Interviewer: Which surface of the target does this minibinder cover?

Designer: It covers strands and adjoining loops of a Streptomyces SsgA family sporulation and cell division regulator, where tryptophans lie among arginines.

Interviewer: The target sequence is: MERGLECELVRTTRAVIRFPVAVPSLLCYRTSDPYAVRVAFHIDSPPPVEWTFARGLLIDGLYRPSGTGDVTIWPARLRGNRPEVWMALTAPDGRDVVRAPAAPVSAWLERTLRIVPCGDERLTVPASPVPCDARKARDRTVGSA

The 87-residue starting binder is: MNLVEVAKARGWKVRFDEYPSYPQQLESPRGVLLIAIEDGDGTVDLELPDEETEFFSDEALDELAELMETGNTTAEEALEAVERLTA

Predicted complex (target, then binder):
């Protein structure tokens, strides 16, 4: 079973403070990989850039800084009336910072939790799990924090 | 001094001071809100939300952007620049 959120993430780069770029994005959760979420970004030409990281990092990142290494997620409670969640995504070729409105992300996570609650992830994994391939260059997979 | 210590010494408010190695949500003495990210070599990136650019002139934003593009800005330099450019 699969749940997706189409959204626009705002990419912020250290070189261009005044010109944030809206990036068409897709958040995806699949019960065949119940511990993880995927984010696909259309930053440049195809194919899109994909990141895979623990669902728990995003859940925690709505409330406090979470993650280690290549994926850090934190809430932004800045001026204005729309809370945000921010993500720093570090690859060998650089770091990207993206942000999204917290409410749609939170609502989407709640939908994934209704299908596979926290703590039930082991119960939904197939008896013959698909082998992990850590060499996916376009899939930036990060383990749980 | 790390970013959290520099910010506190300069009178900035720090949201996540119990997480000094993570990106920080800071508020300048004049009320500018921003995110600061300190790398392992002590250099700092600033992420200024669009909503906060109203505190700066266009010239001030250009100067801040040029400073950040050098890639070698310390916490002291970055926070001082925000203070000066919003004075």
């Amino acid at each position: 079973m699969e749940r997706g959120l189409e959204c626009e993430l705002v990419r912020t780069t250290r070189a261009v403070i005044r010109f944030p770029v809206a990036v068409p994005s897709l958040l995806c959760y699949r019960t065949s990989d119940p511990y993880a979420v995927r984010v696909a970004f259309h930053i440049d030409s195809p194919p899109p850039v994909e990141w895979t990281f623990a669902r728990g990092l995003l859940i925690d990142g709505l409330y406090r800084p979470s993650g280690t290494g290549d994926v850090t997620i934190w809430p932004a409670r800045l001026r204005g009336n729309r809370p945000e969640v921010w993500m720093a995504l570090t690859a060998p070729d650089g770091r990207d910072v993206v942000r999204a409105p917290a409410a749609p992300v939170s609502a989407w996570l709640e939908r994934t939790l209704r299908i596979v609650p926290c703590g039930d992830e082991r119960l939904t994994v197939p008896a013959s799990p698909v082998p992990c391939d850590a060499r996916k260059a376009r899939d930036r997979t990060v383990g749980s924090a | 001094m790390n970013l959290v210590e520099v910010a506190k010494a300069r009178g900035w408010k720090v949201r996540f001071d119990e997480y000094p190695s993570y990106p920080q949500q800071l508020e300048s003495p004049r009320g500018v809100l921003l995110i600061a990210i300190e790398d392992g070599d002590g250099t700092v990136d600033l992420e200024l939300p669009d909503e906060e650019t109203e505190f700066f002139s266009d010239e001030a934003l250009d100067e801040l952007a040029e400073l950040m593009e050098t890639g070698n800005t310390t916490a002291e330099e970055a926070l001082e620049a925000v203070e000066r450019l919003t004075a």

Where do the outcomes come from?

Designer: Structures and effects alike are computed rather than measured, with each effect drawn from comparing predicted interfaces.

Interviewer: The first step mutates the binder's strands with D39T and D45L, and its second helix with E52D. What happens?

Designer: Predicted binding is reduced. Both original aspartates form salt bridges with target R95, D45 also with target R14, and E52 with target R79. Removing two negative charges plausibly hurts, but the variant cannot be placed reliably, so its contacts are unknown.

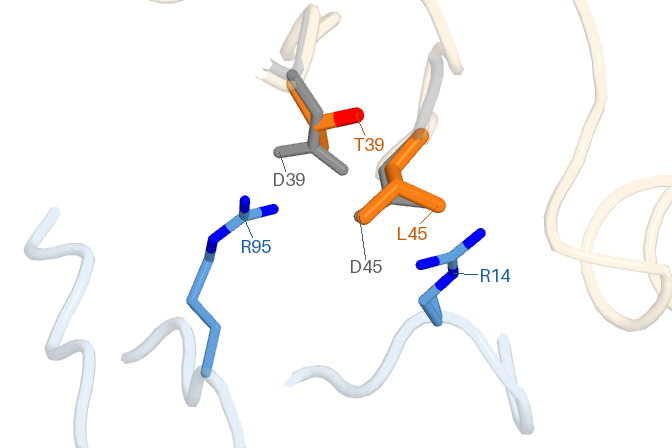
D45L and D39T are overlaid on the earlier pose near target R14 and R95, with old side chains gray, new ones orange and target residues blue. Here and below, any dashes link polar atoms that lie close in one sampled model; the discussion ignores those that don't recur across predictions.

Interviewer: What about T53R, in the second helix?

Designer: Predicted binding is unchanged. Threonine has no stable partner, while arginine hydrogen bonds to the backbone of target I17. Packing lost elsewhere may offset that, and the start remains the working design.

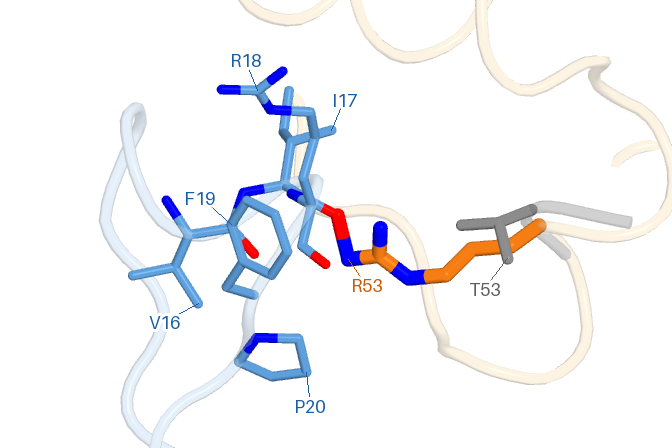
T53R is shown with target V16 through P20.

Interviewer: And E69V, in the third helix?

Designer: It scores level with the working design and is not kept. Glutamate rests against target A15, whereas valine finds no lasting contact, suggesting that this packing matters little.

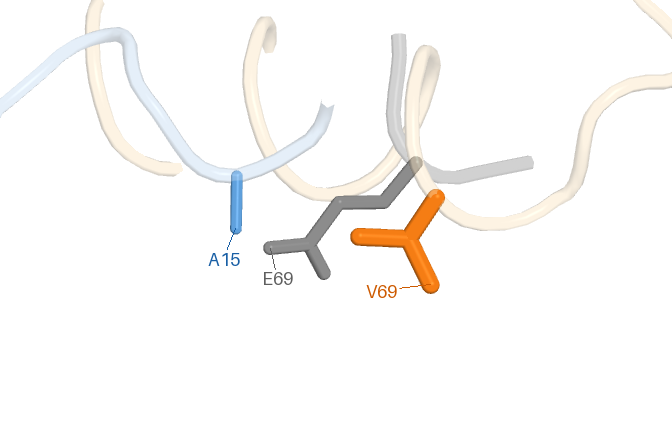
E69V is shown with target A15.

Interviewer: How does E51Y fare in the second helix?

Designer: It is predicted to bind about equally well, so glutamate stays. A salt bridge with target R99 gives way to packing against target L78 and R79 and a hydrogen bond to E84, apparently an even trade.

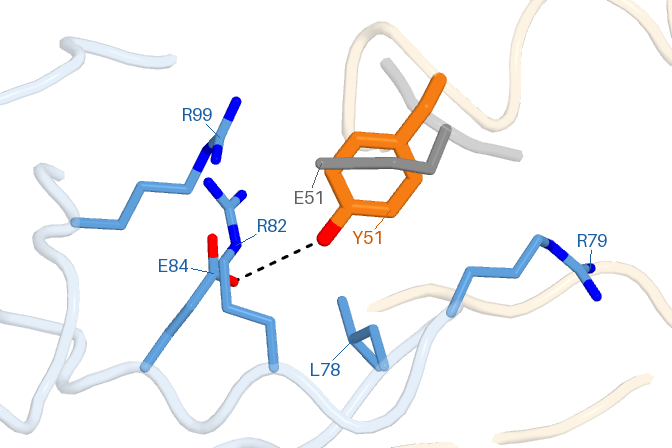
E51Y appears among target L78, R79, E84 and R99.

Interviewer: What does E47Y do on the third strand?

Designer: This is expected to be a far stronger binder, and it becomes the working design. Glutamate lies against target T12, W86 and V97. Tyrosine leaves W86, adds target T13 and R14, and hydrogen bonds to target R95. Its ring probably covers this surface better while its hydroxyl still serves a polar partner.

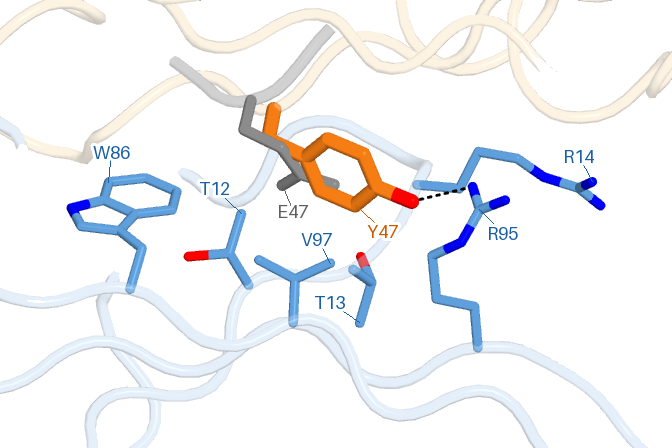
E47Y is shown with target T12, T13, R14, W86, R95 and V97.

Interviewer: What about the loop mutations Y19W and P23I, together with E52D?

Designer: That variant is predicted to bind far worse and is dropped. Position 19 shifts from target R64 toward W74 and P75, and position 23 trades target T72 for P65. Binder F16 and Y22 both lose target P65, which suggests crowding. Binder D52 keeps the salt bridge with target R79 but not the packing, so blame cannot be assigned singly.

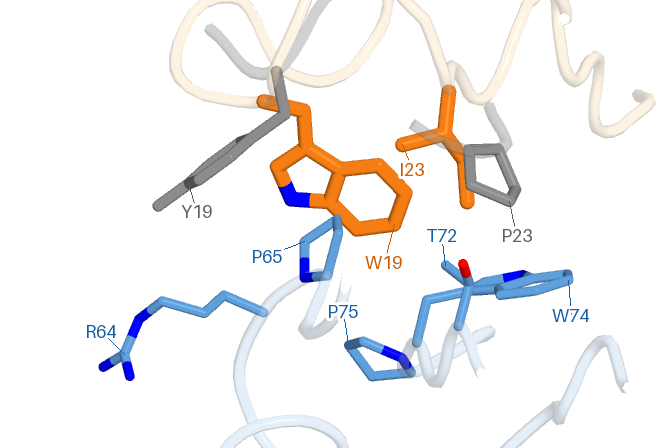
Y19W and P23I appear with target R64, P65, T72, W74 and P75.

Interviewer: And R15L, in a loop?

Designer: It gives a poorer predicted binder, so arginine stays. Arginine only grazes target P75, A76 and R77, and leucine holds no contact. Such faint contacts do not explain the loss.

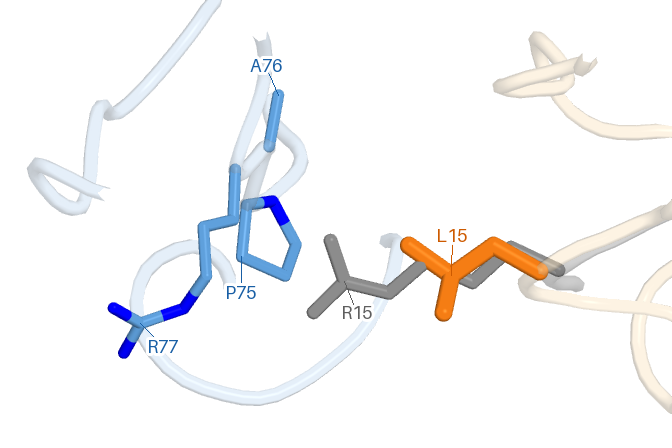
R15L is shown with target P75, A76 and R77.

Interviewer: What follows from D50E, in the second helix?

Designer: Predicted binding holds steady, and aspartate stays. Both acids touch target P20, but glutamate lacks the salt bridge with target R99, which therefore seems dispensable.

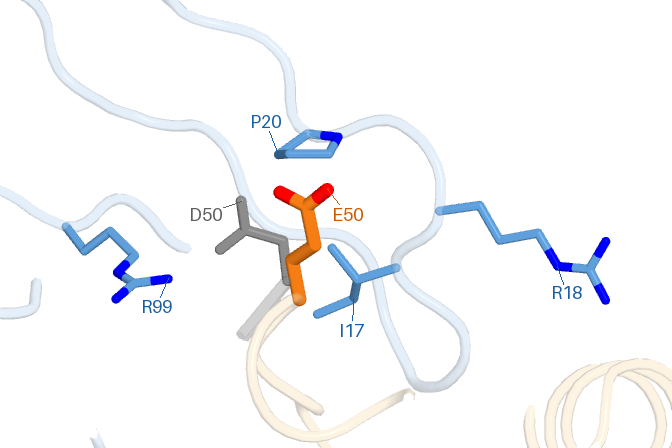
D50E appears with target P20 and R99.

Interviewer: And L46I, on the third strand?

Designer: It scores about the same and is set aside. Leucine brushes target R14 and isoleucine brushes target T12, so the position looks peripheral.

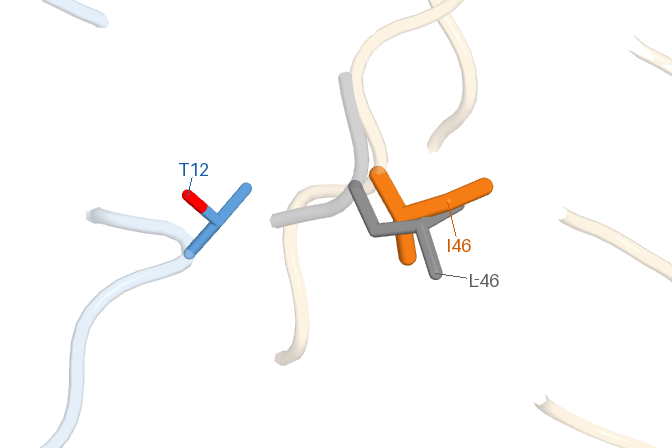
L46I is shown with target T12.

Interviewer: How does the step combining Y22V in the loop with L46Q and Y47L turn out?

Designer: It scores far below the working design. Binder V22 loses target S66 and the hydrogen bond to the backbone of target G67. L47 gives up tyrosine's packing and hydrogen bond, Q46 makes only glancing contacts, and the binder shifts. Losing either tyrosine could matter, but none of these mutations is isolated.

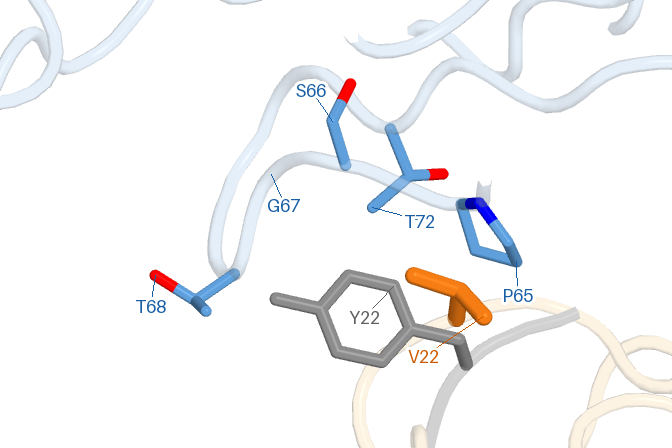
Y22V appears with target P65, S66, G67 and T72.

Interviewer: What about I35L, on the second strand?

Designer: Predicted binding is sharply reduced, so it is rejected. Both isomers sit against target W74 and W86, so the contacts alone give no reason. The fit against these rings may depend closely on side-chain shape.

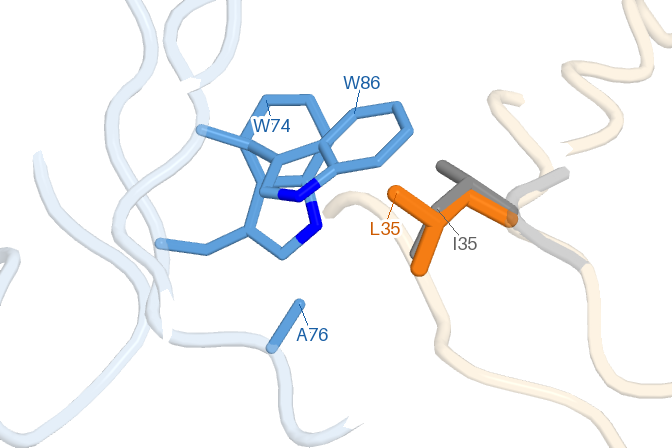
I35L is shown with target W74, A76 and W86.

Interviewer: And R15Y and E69R, with L33P on the second strand?

Designer: This is expected to be a weaker binder and is discarded. Binder Y15 meets target R77, P33 still touches target L78, and R69 has no stable partner. Target R79 loses its hydrogen bond with the backbone of binder G31 and its salt bridge with binder E52. Proline may distort the strand, though the other mutations could contribute.

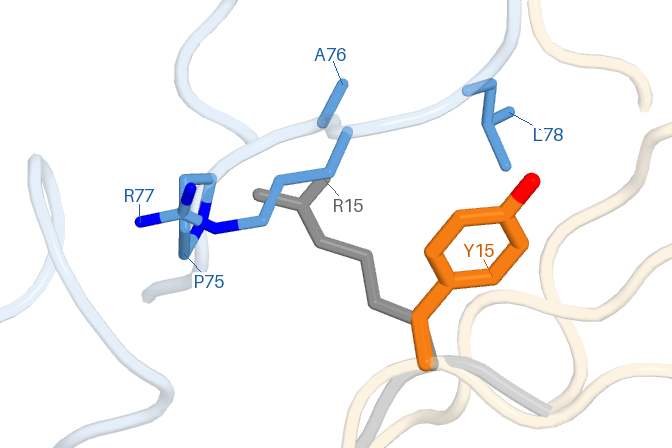
R15Y appears with target P75 through L78.

Interviewer: What does Y19F do in the loop?

Designer: It leaves predicted binding unchanged, and tyrosine stays. Either ring lies against target R64 and P65, so the hydroxyl appears unnecessary.

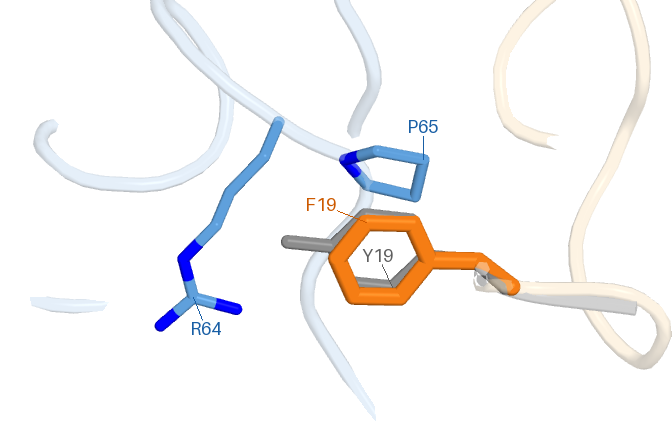
Y19F is shown with target R64 and P65.

Interviewer: How about L33I, I35M and T53R together?

Designer: Predicted binding is improved, and all three join Y47 in the working design. Position 33 moves from target L78 to R79. Binder M35 keeps both target tryptophans and adds A76, perhaps because methionine is flexible. Where threonine only skims target I17 and R18, R53 hydrogen bonds to both backbones. T53R alone is neutral in the starting design, and no single mutation can take the credit here.

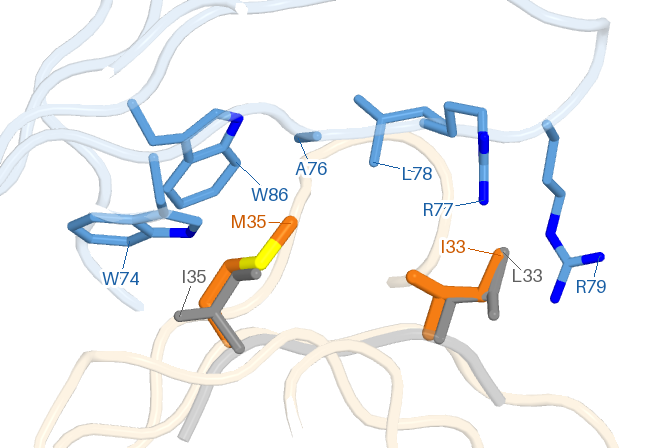
I35M and L33I appear with target W74, A76, L78, R79 and W86.

Interviewer: What about Q25F on the first strand, with Y47L and R53Q?

Designer: The result is a much poorer predicted binder and is not kept. Binder F25 exchanges a hydrogen bond to the backbone of target R77 for packing against target W74, A76 and W86, possibly competing with binder M35, which loses A76. L47 trades target A15 for V10 and T12, while Q53 holds target I17 but releases R18.

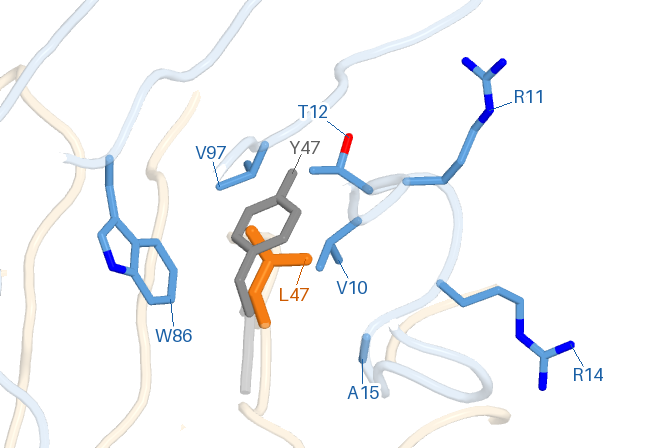
Y47L is shown with target V10, T12, A15 and V97.

Interviewer: And R15I, M35I and D39E?

Designer: Together they score far below the working design. Binder I15 loses arginine's packing against target R77 and its hydrogen bond to the backbone of target P75. I35 loses target A76, while E39 preserves the salt bridge with target R95. The lost contacts are plausible causes, although their effects cannot be separated.

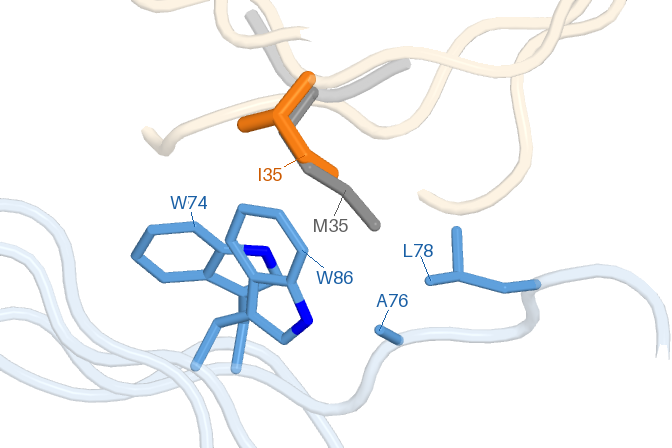
M35I appears with target W74, A76 and W86.

Interviewer: What happens with Q25E, I33V and E69S?

Designer: The variant is predicted to bind much worse, so the working design stands. Binder E25 hydrogen bonds to the backbone of target L78 as well as R77, and V33 slips from target R79 to L78. S69 loses the salt bridge that E69 now makes with target R18, and binder R53 also loses its bond there. A looser hold on R18 may contribute.

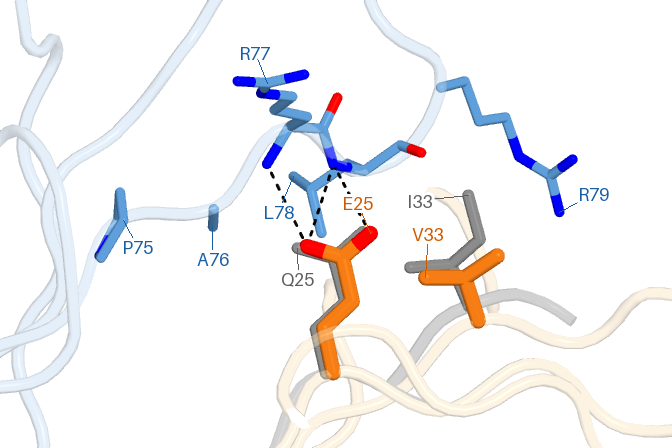
Q25E and I33V are shown with target R77, L78 and R79.

Interviewer: Which design is best overall?

Designer: The one carrying L33I, I35M, E47Y and T53R, which has a confidently modelled interface and is expected to be a far stronger binder than the start.

Its sequence is: MNLVEVAKARGWKVRFDEYPSYPQQLESPRGVILMAIEDGDGTVDLYLPDEEREFFSDEALDELAELMETGNTTAEEALEAVERLTA

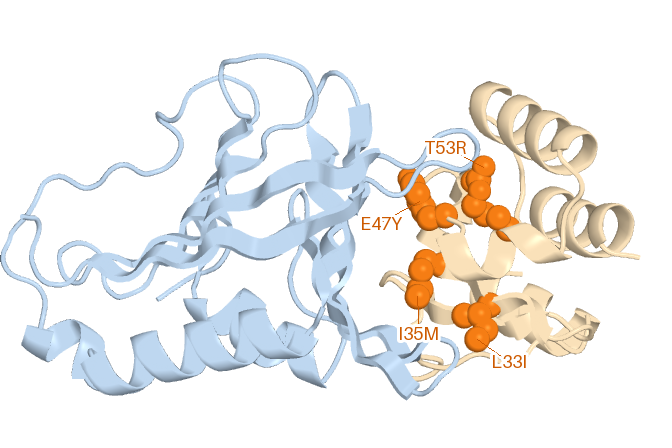
The final complex has the target in pale blue and the binder in pale orange, with side chains that differ from the start as orange spheres.

Interviewer: So what does this target want from a binder?

Designer: The predictions favor tyrosine at binder position 47, beside target V97, the clearest single gain. They favor a well-fitted hydrophobic residue at 35 against target W74 and W86, best seen as methionine accompanied by I33 and R53. The binder's F16, Y22 and a ring at 19 cover target P65.

Around that core, they favor keeping binder R15 and, on evidence from combined mutations, Q25 for its hydrogen bond to the target backbone and acids at 39, 45, 52 and 69 facing target R95, R79 and R18. They disfavor leucine at 15 or 35, and combinations that enlarge the loop residues, put proline in the second strand or replace the tyrosines at 22 and 47 with smaller aliphatic side chains.